# Fitting a minibinder to the surface of YbeY

How do you cover an oily patch of protein while also satisfying the charges around it? That was the problem posed by this site on the endoribonuclease YbeY, where leucines and phenylalanines lay among acidic side chains, histidines and an arginine.

Our target had this sequence: MNILINDEFAGAIKEDTINKTVLAVLKHEEVSEESDVSIVIDDDTRLQELNSQFLGIDAPTDVLSFPSDEVDPDSGVPYLGDIIISKPRAQAQAEEAGHALEAEVQLLIVHGMLHLLGYDHADEEQKREMWDRQKEILTTLDVHLSRLPD

We began with this 94-residue minibinder: MELKELVEEFLEFKKPYRKKELDLSPEEFYRKYRDYQIDLFLLVGEIYREEAGPDEKSFSFSYGDLRIFVIKGGNSVSVIIIKGNFVITLRLFR

Every structure and every effect on binding came from a predictive model, and none was measured. Each variant was made from the current lead, and replacements always refer to the binder.

## 1. K14R+F93Y

Binder K14 formed a salt bridge with target E70. F93, on the fourth strand, made a backbone hydrogen bond with target S65 and lay against P67, H115 and D120.

Predicted affinity was higher, and this variant became the current lead. Y93 kept the same partners, R14 only grazed target E70, and binder V79 reached target F54. These contacts did not reveal which replacement helped.

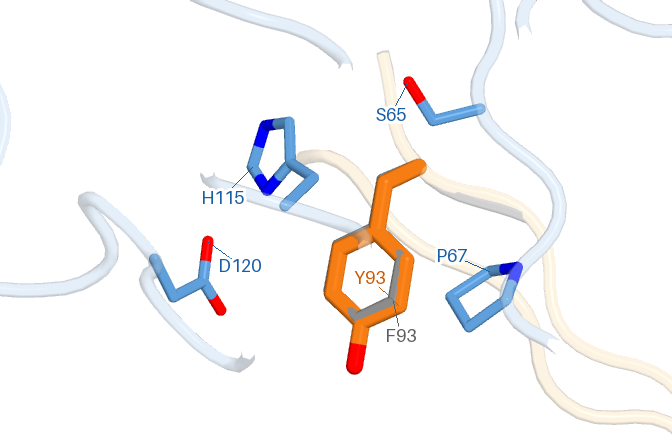
F93Y, with the old side chain in gray, the new one in orange, and target S65, P67, H115 and D120 in blue. Each close-up shows one of several predicted models, with close polar atoms joined by dashes; some don't hold up in repeat predictions, and the text doesn't count them.

## 2. I38L+L42V

On the binder's third helix, I38 rested against target R46, and L42 against E49 and L50.

The predicted loss was large. The model could not place the binder with confidence, leaving no contacts to interpret. Both replacements were hydrophobic, so side-chain shape probably mattered at one or both positions.

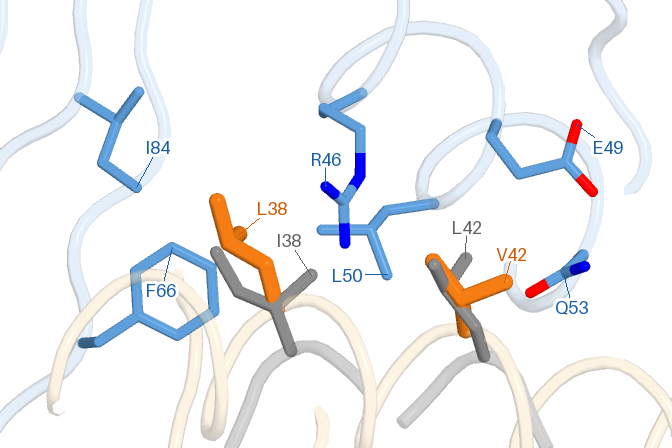
I38L+L42V beside target R46, E49, L50, Q53, F66 and I84.

## 3. Y17V+E46D

The binder's loop residue Y17 covered target P73 and D74, while its third-helix E46 just brushed target Q53.

This variant was predicted to bind worse. D46 gained a hydrogen bond to target Q53, but V17 found no lasting partner, and binder K19 traded its salt bridge with target D72 for contact with P73. Valine may have been too short to stand in for the ring.

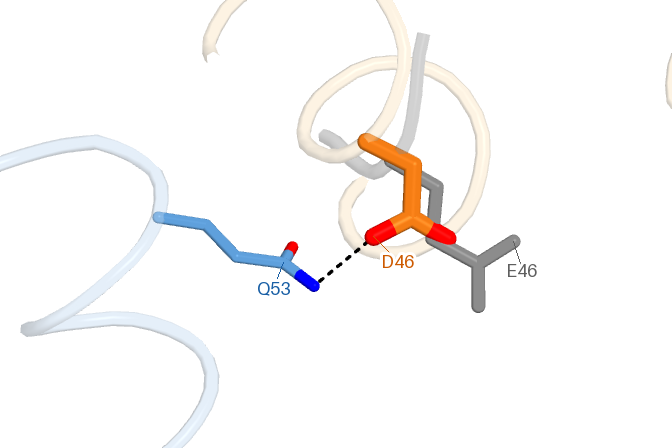
E46D next to target Q53.

## 4. G74P+L92M

G74, in a binder loop, had no consistent contact with the target. In the current lead, L92 on the fourth strand touched target F66.

The modelled interface improved, and both replacements were carried forward. P74 met target A122, and M92 lay against L50, F54 and F66. Binder E27 also gained target L4, while L42 added R46 and a backbone hydrogen bond to Q53. Flexible methionine may have fitted the hydrophobic patch better, and proline may have steadied the loop, but their effects were not separated.

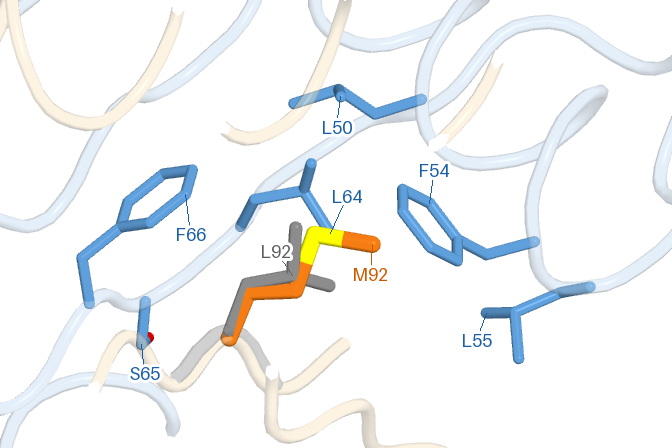
L92M among target L50, F54, L55, L64, S65 and F66.

## 5. Y33H+V44P

Back on the third helix, Y33 leaned on target E70 and hydrogen-bonded to it, while V44 scarcely reached target F54.

The pair was predicted to be very harmful, and no reliable binding arrangement emerged. Proline lacks the amide hydrogen that a helix needs, making it a plausible culprit, although losing the tyrosine could also have mattered.

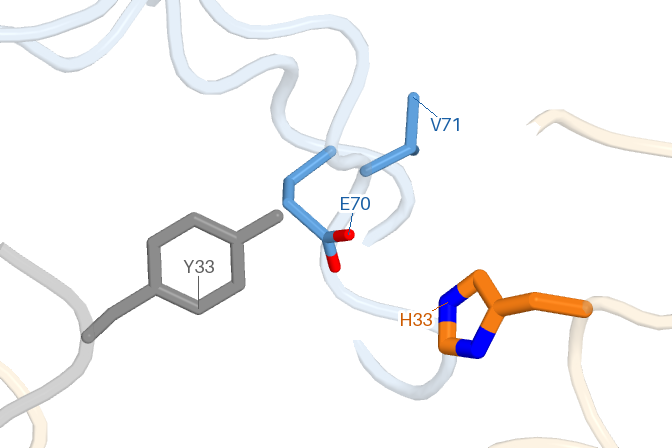
Y33H, laid onto the earlier design's pose, near target E70 and V71.

## 6. R34F+R91L

Third-helix R34 touched target V40 and I84 and formed a salt bridge with D82. Fourth-strand R91 touched target P67 and paired with D69.

Predicted affinity was lower. Both new residues kept the packing, and F34 added target F66, but both salt bridges vanished, as did the one between binder D39 and target R46. New hydrogen bonds elsewhere apparently could not make up for those charge pairs.

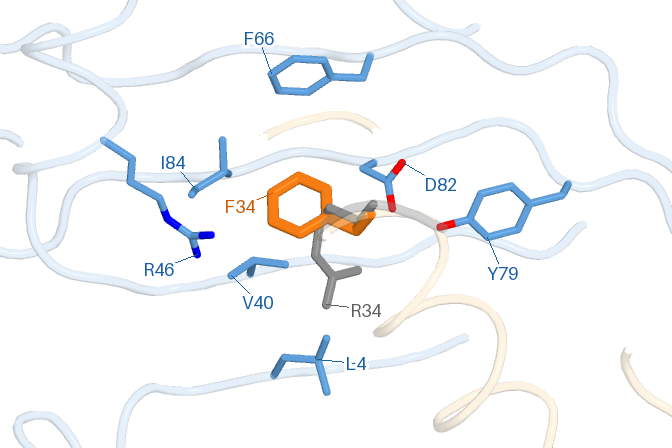
R34F with target V40, F66, D82, I84 and their neighbours.

## 7. D35Q+Y48F

Here both positions lay on the third helix: D35 formed a salt bridge with target R46, and Y48 pressed against target F54.

The modelled interface deteriorated sharply. Q35 held no steady contact, F48 only skimmed target Q53 and F54, and binder Y17 let go of target P73 and D74. The missing charge, the looser aromatic packing or both could have been responsible.

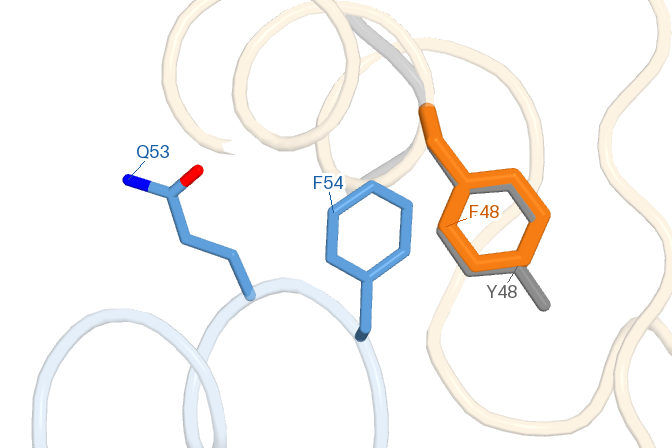
Y48F alongside target Q53 and F54.

## 8. K20M+I38E

K20, on the second helix, made only glancing contact with target D74, and I38 sat against target R46.

This variant was predicted to bind far worse. E38 formed a salt bridge with target R46 and reached F66 and I84, but also came close to negatively charged D82. Repulsion and partial burial of a charge may have outweighed the new pair. Meanwhile, M20 had no stable partner, and binder Y17 and K19 lost their contacts with the target's loop.

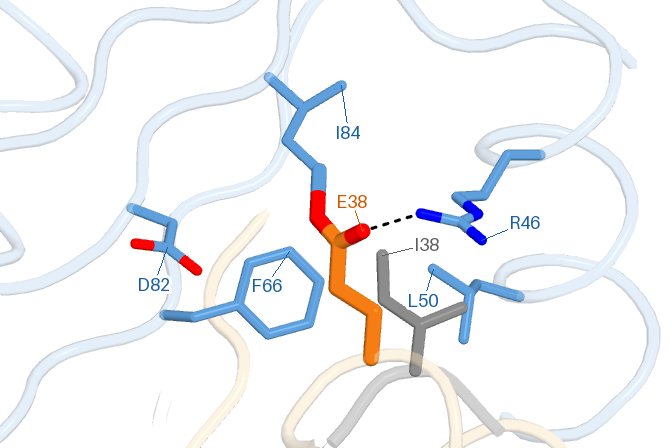
I38E amid target R46, L50, F66, D82 and I84.

## 9. R49I+V77L

Third-helix R49 paired with target E49 and touched Q53. V77, on the third strand, nestled against target F54 and L55.

A large predicted loss followed, with no dependable placement of the binder. Removing the salt bridge or crowding the hydrophobic patch might explain it, but there were no contacts to check.

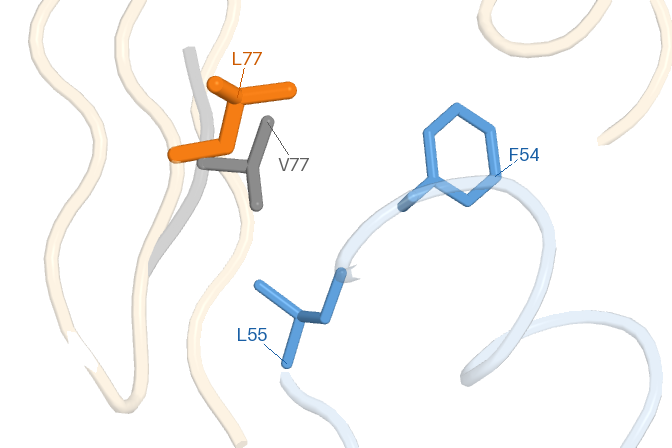
V77L by target F54 and L55.

## 10. L42F+N75I

By now L42 touched target R46, E49 and L50, with a backbone hydrogen bond to Q53. The binder's loop residue N75 touched and hydrogen-bonded to target H121.

Predicted affinity was much lower. Both new residues kept their packing partners, but both hydrogen bonds disappeared, along with binder D35's salt bridge to target R46. Perhaps the bulkier ring shifted the helix; isoleucine also had no polar side chain to offer the histidine.

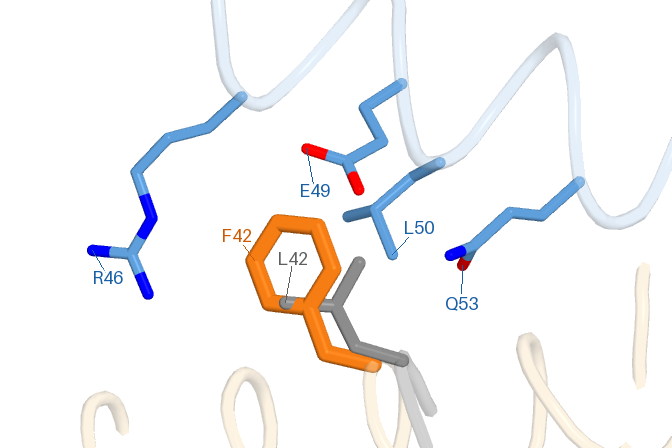
L42F with target R46, E49, L50 and Q53.

## 11. L42K+P74V

L42 was again replaced at its seat on target R46, E49 and L50, this time together with the loop proline that touched target A122.

These replacements were predicted to be strongly harmful. V74 still met target A122, while K42 formed a salt bridge with E49 but lost R46, L50 and Q53. Binder R49 lost its own bridge to target E49, so lysine seemed merely to take over an existing charge pair at the cost of packing.

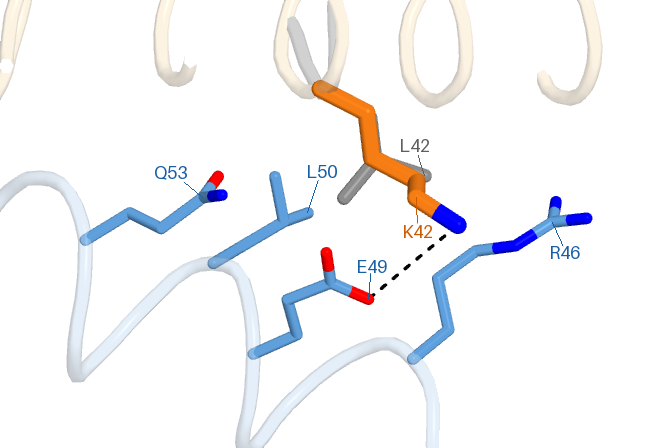
L42K near target R46, E49, L50 and Q53.

## 12. Y17F+G45A

Y17 lay over target P73 and D74, and third-helix G45 lightly touched target Q53 and F54.

The result was a predicted loss. F17 kept its partners, and A45 settled against target Q53 and F54. However, binder L42 and R49 lost their contacts with target Q53, and R49 its salt bridge. The added methyl may have nudged the helices apart.

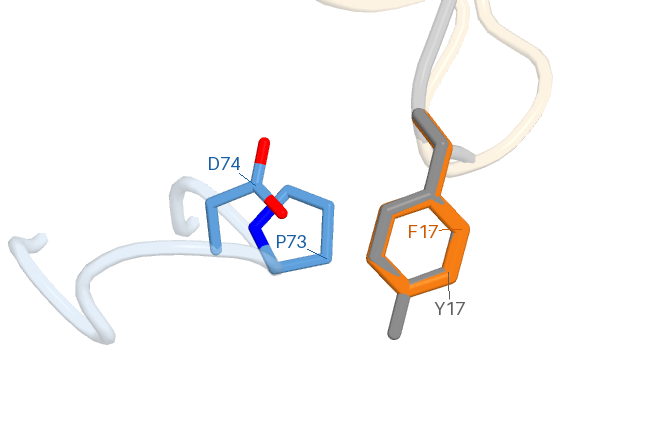
Y17F beside target P73 and D74.

## 13. G45A+Y93F

The same alanine replacement beside target Q53 and F54 came with a reversal at Y93, which contacted target S65, P67, H115 and D120.

The modelled interface deteriorated. F93 retained those contacts and A45 packed as before, but binder L42 lost target R46 and Q53, and Y48 lost target F54. This again suggested crowding by alanine, though the missing hydroxyl could have contributed.

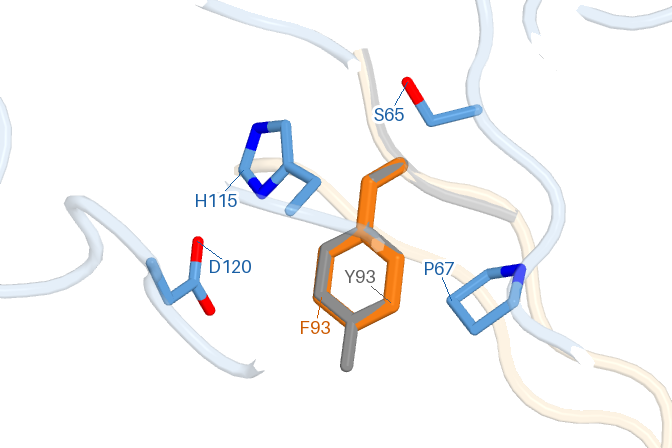
Y93F with target S65, P67, H115 and D120.

## 14. Y30F+L42M

Third-helix Y30 rested on target Y79, while L42 spanned target R46, E49 and L50.

Predicted affinity was lower. F30 kept target Y79 and added D72, but M42 held only E49 and L50, and binder Y17 left the target's loop. Leucine seemed to fit position 42 best, although no variant changed it alone.

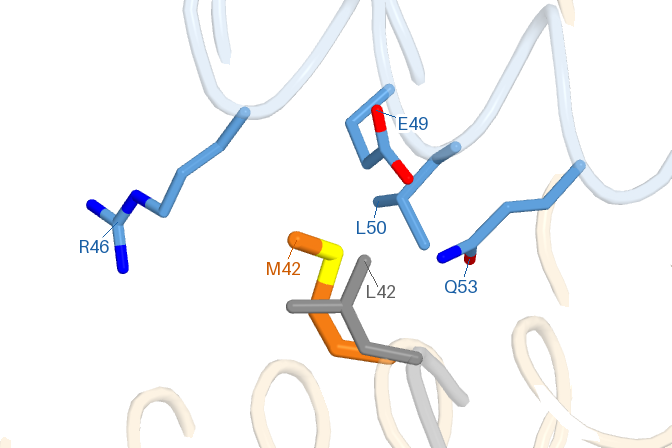
L42M alongside target R46, E49, L50 and Q53.

## 15. Y30R+G45A

This variant replaced the tyrosine lying on target Y79 and the glycine grazing target Q53 and F54.

It was predicted to bind worse. R30 kept target Y79 and gained a salt bridge with D36, and A45 again packed against Q53 and F54. Yet binder Y17, K19 and E27 lost target D74, D72 and N2, respectively, which may have outweighed the gains.

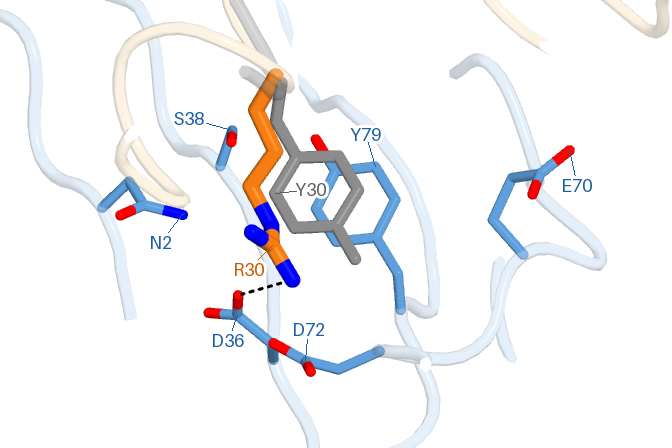
Y30R among target N2, D36, S38, E70, D72 and Y79.

## 16. V44W+Y93N

V44 was only just in contact with target F54. Y93 paired with the backbone of target S65 and lay against P67, H115 and D120.

The predicted loss was severe, and the model found no convincing arrangement. Tryptophan may have been too bulky, or asparagine too small and polar to replace the ring.

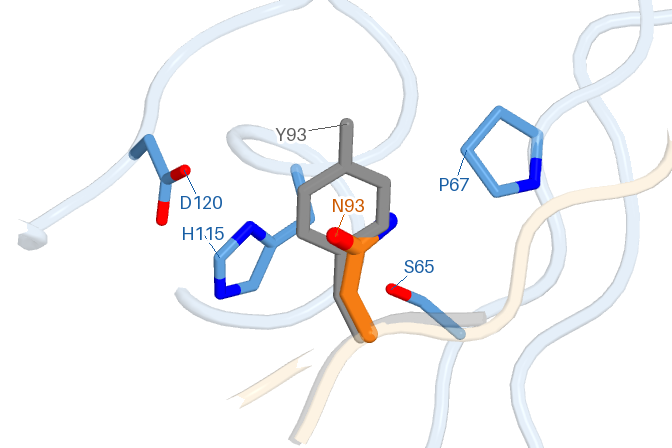
Y93N near target S65, P67, H115 and D120.

## What this target wants from a binder

The best design was variant 4, which carried K14R+G74P+L92M+F93Y and was predicted to bind far better than the start, with a confidently modelled interface.

Its sequence was: MELKELVEEFLEFRKPYRKKELDLSPEEFYRKYRDYQIDLFLLVGEIYREEAGPDEKSFSFSYGDLRIFVIKGPNSVSVIIIKGNFVITLRMYR

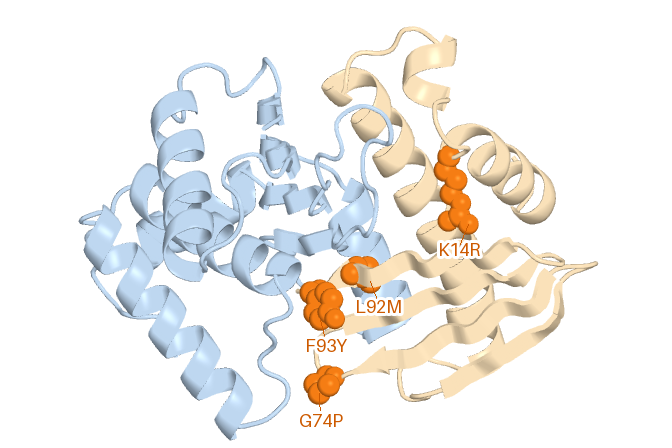
The whole final complex, with the target in pale blue, the binder in pale orange and side chains that differ from the start as orange spheres.

So what should we take away? Because replacements came in pairs, preferences at single positions remained inferences. The predictions favored a hydrophobic cover over target L50, F54, L55 and F66, supplied by binder F41, L42, Y48, V70, V77, V79 and M92. Beside it, they favored an aromatic residue at binder position 93, on a strand paired with target S65, and a loop presenting P74 and polar N75 to target A122 and H121.

Around that centre, the favored design matched charges: binder K19 with target D72, R34 with D82, D35 and D39 with R46, R49 with E49, and R91 with D69. It also kept binder tyrosines 17, 30 and 33 against the target.

On the binder, the predictions argued against removing those charge pairs, putting an acid at 38, replacing leucine at 42, placing proline or tryptophan at 44, or enlarging glycine at 45. Above all, they favored added packing that left the surrounding polar contacts largely intact.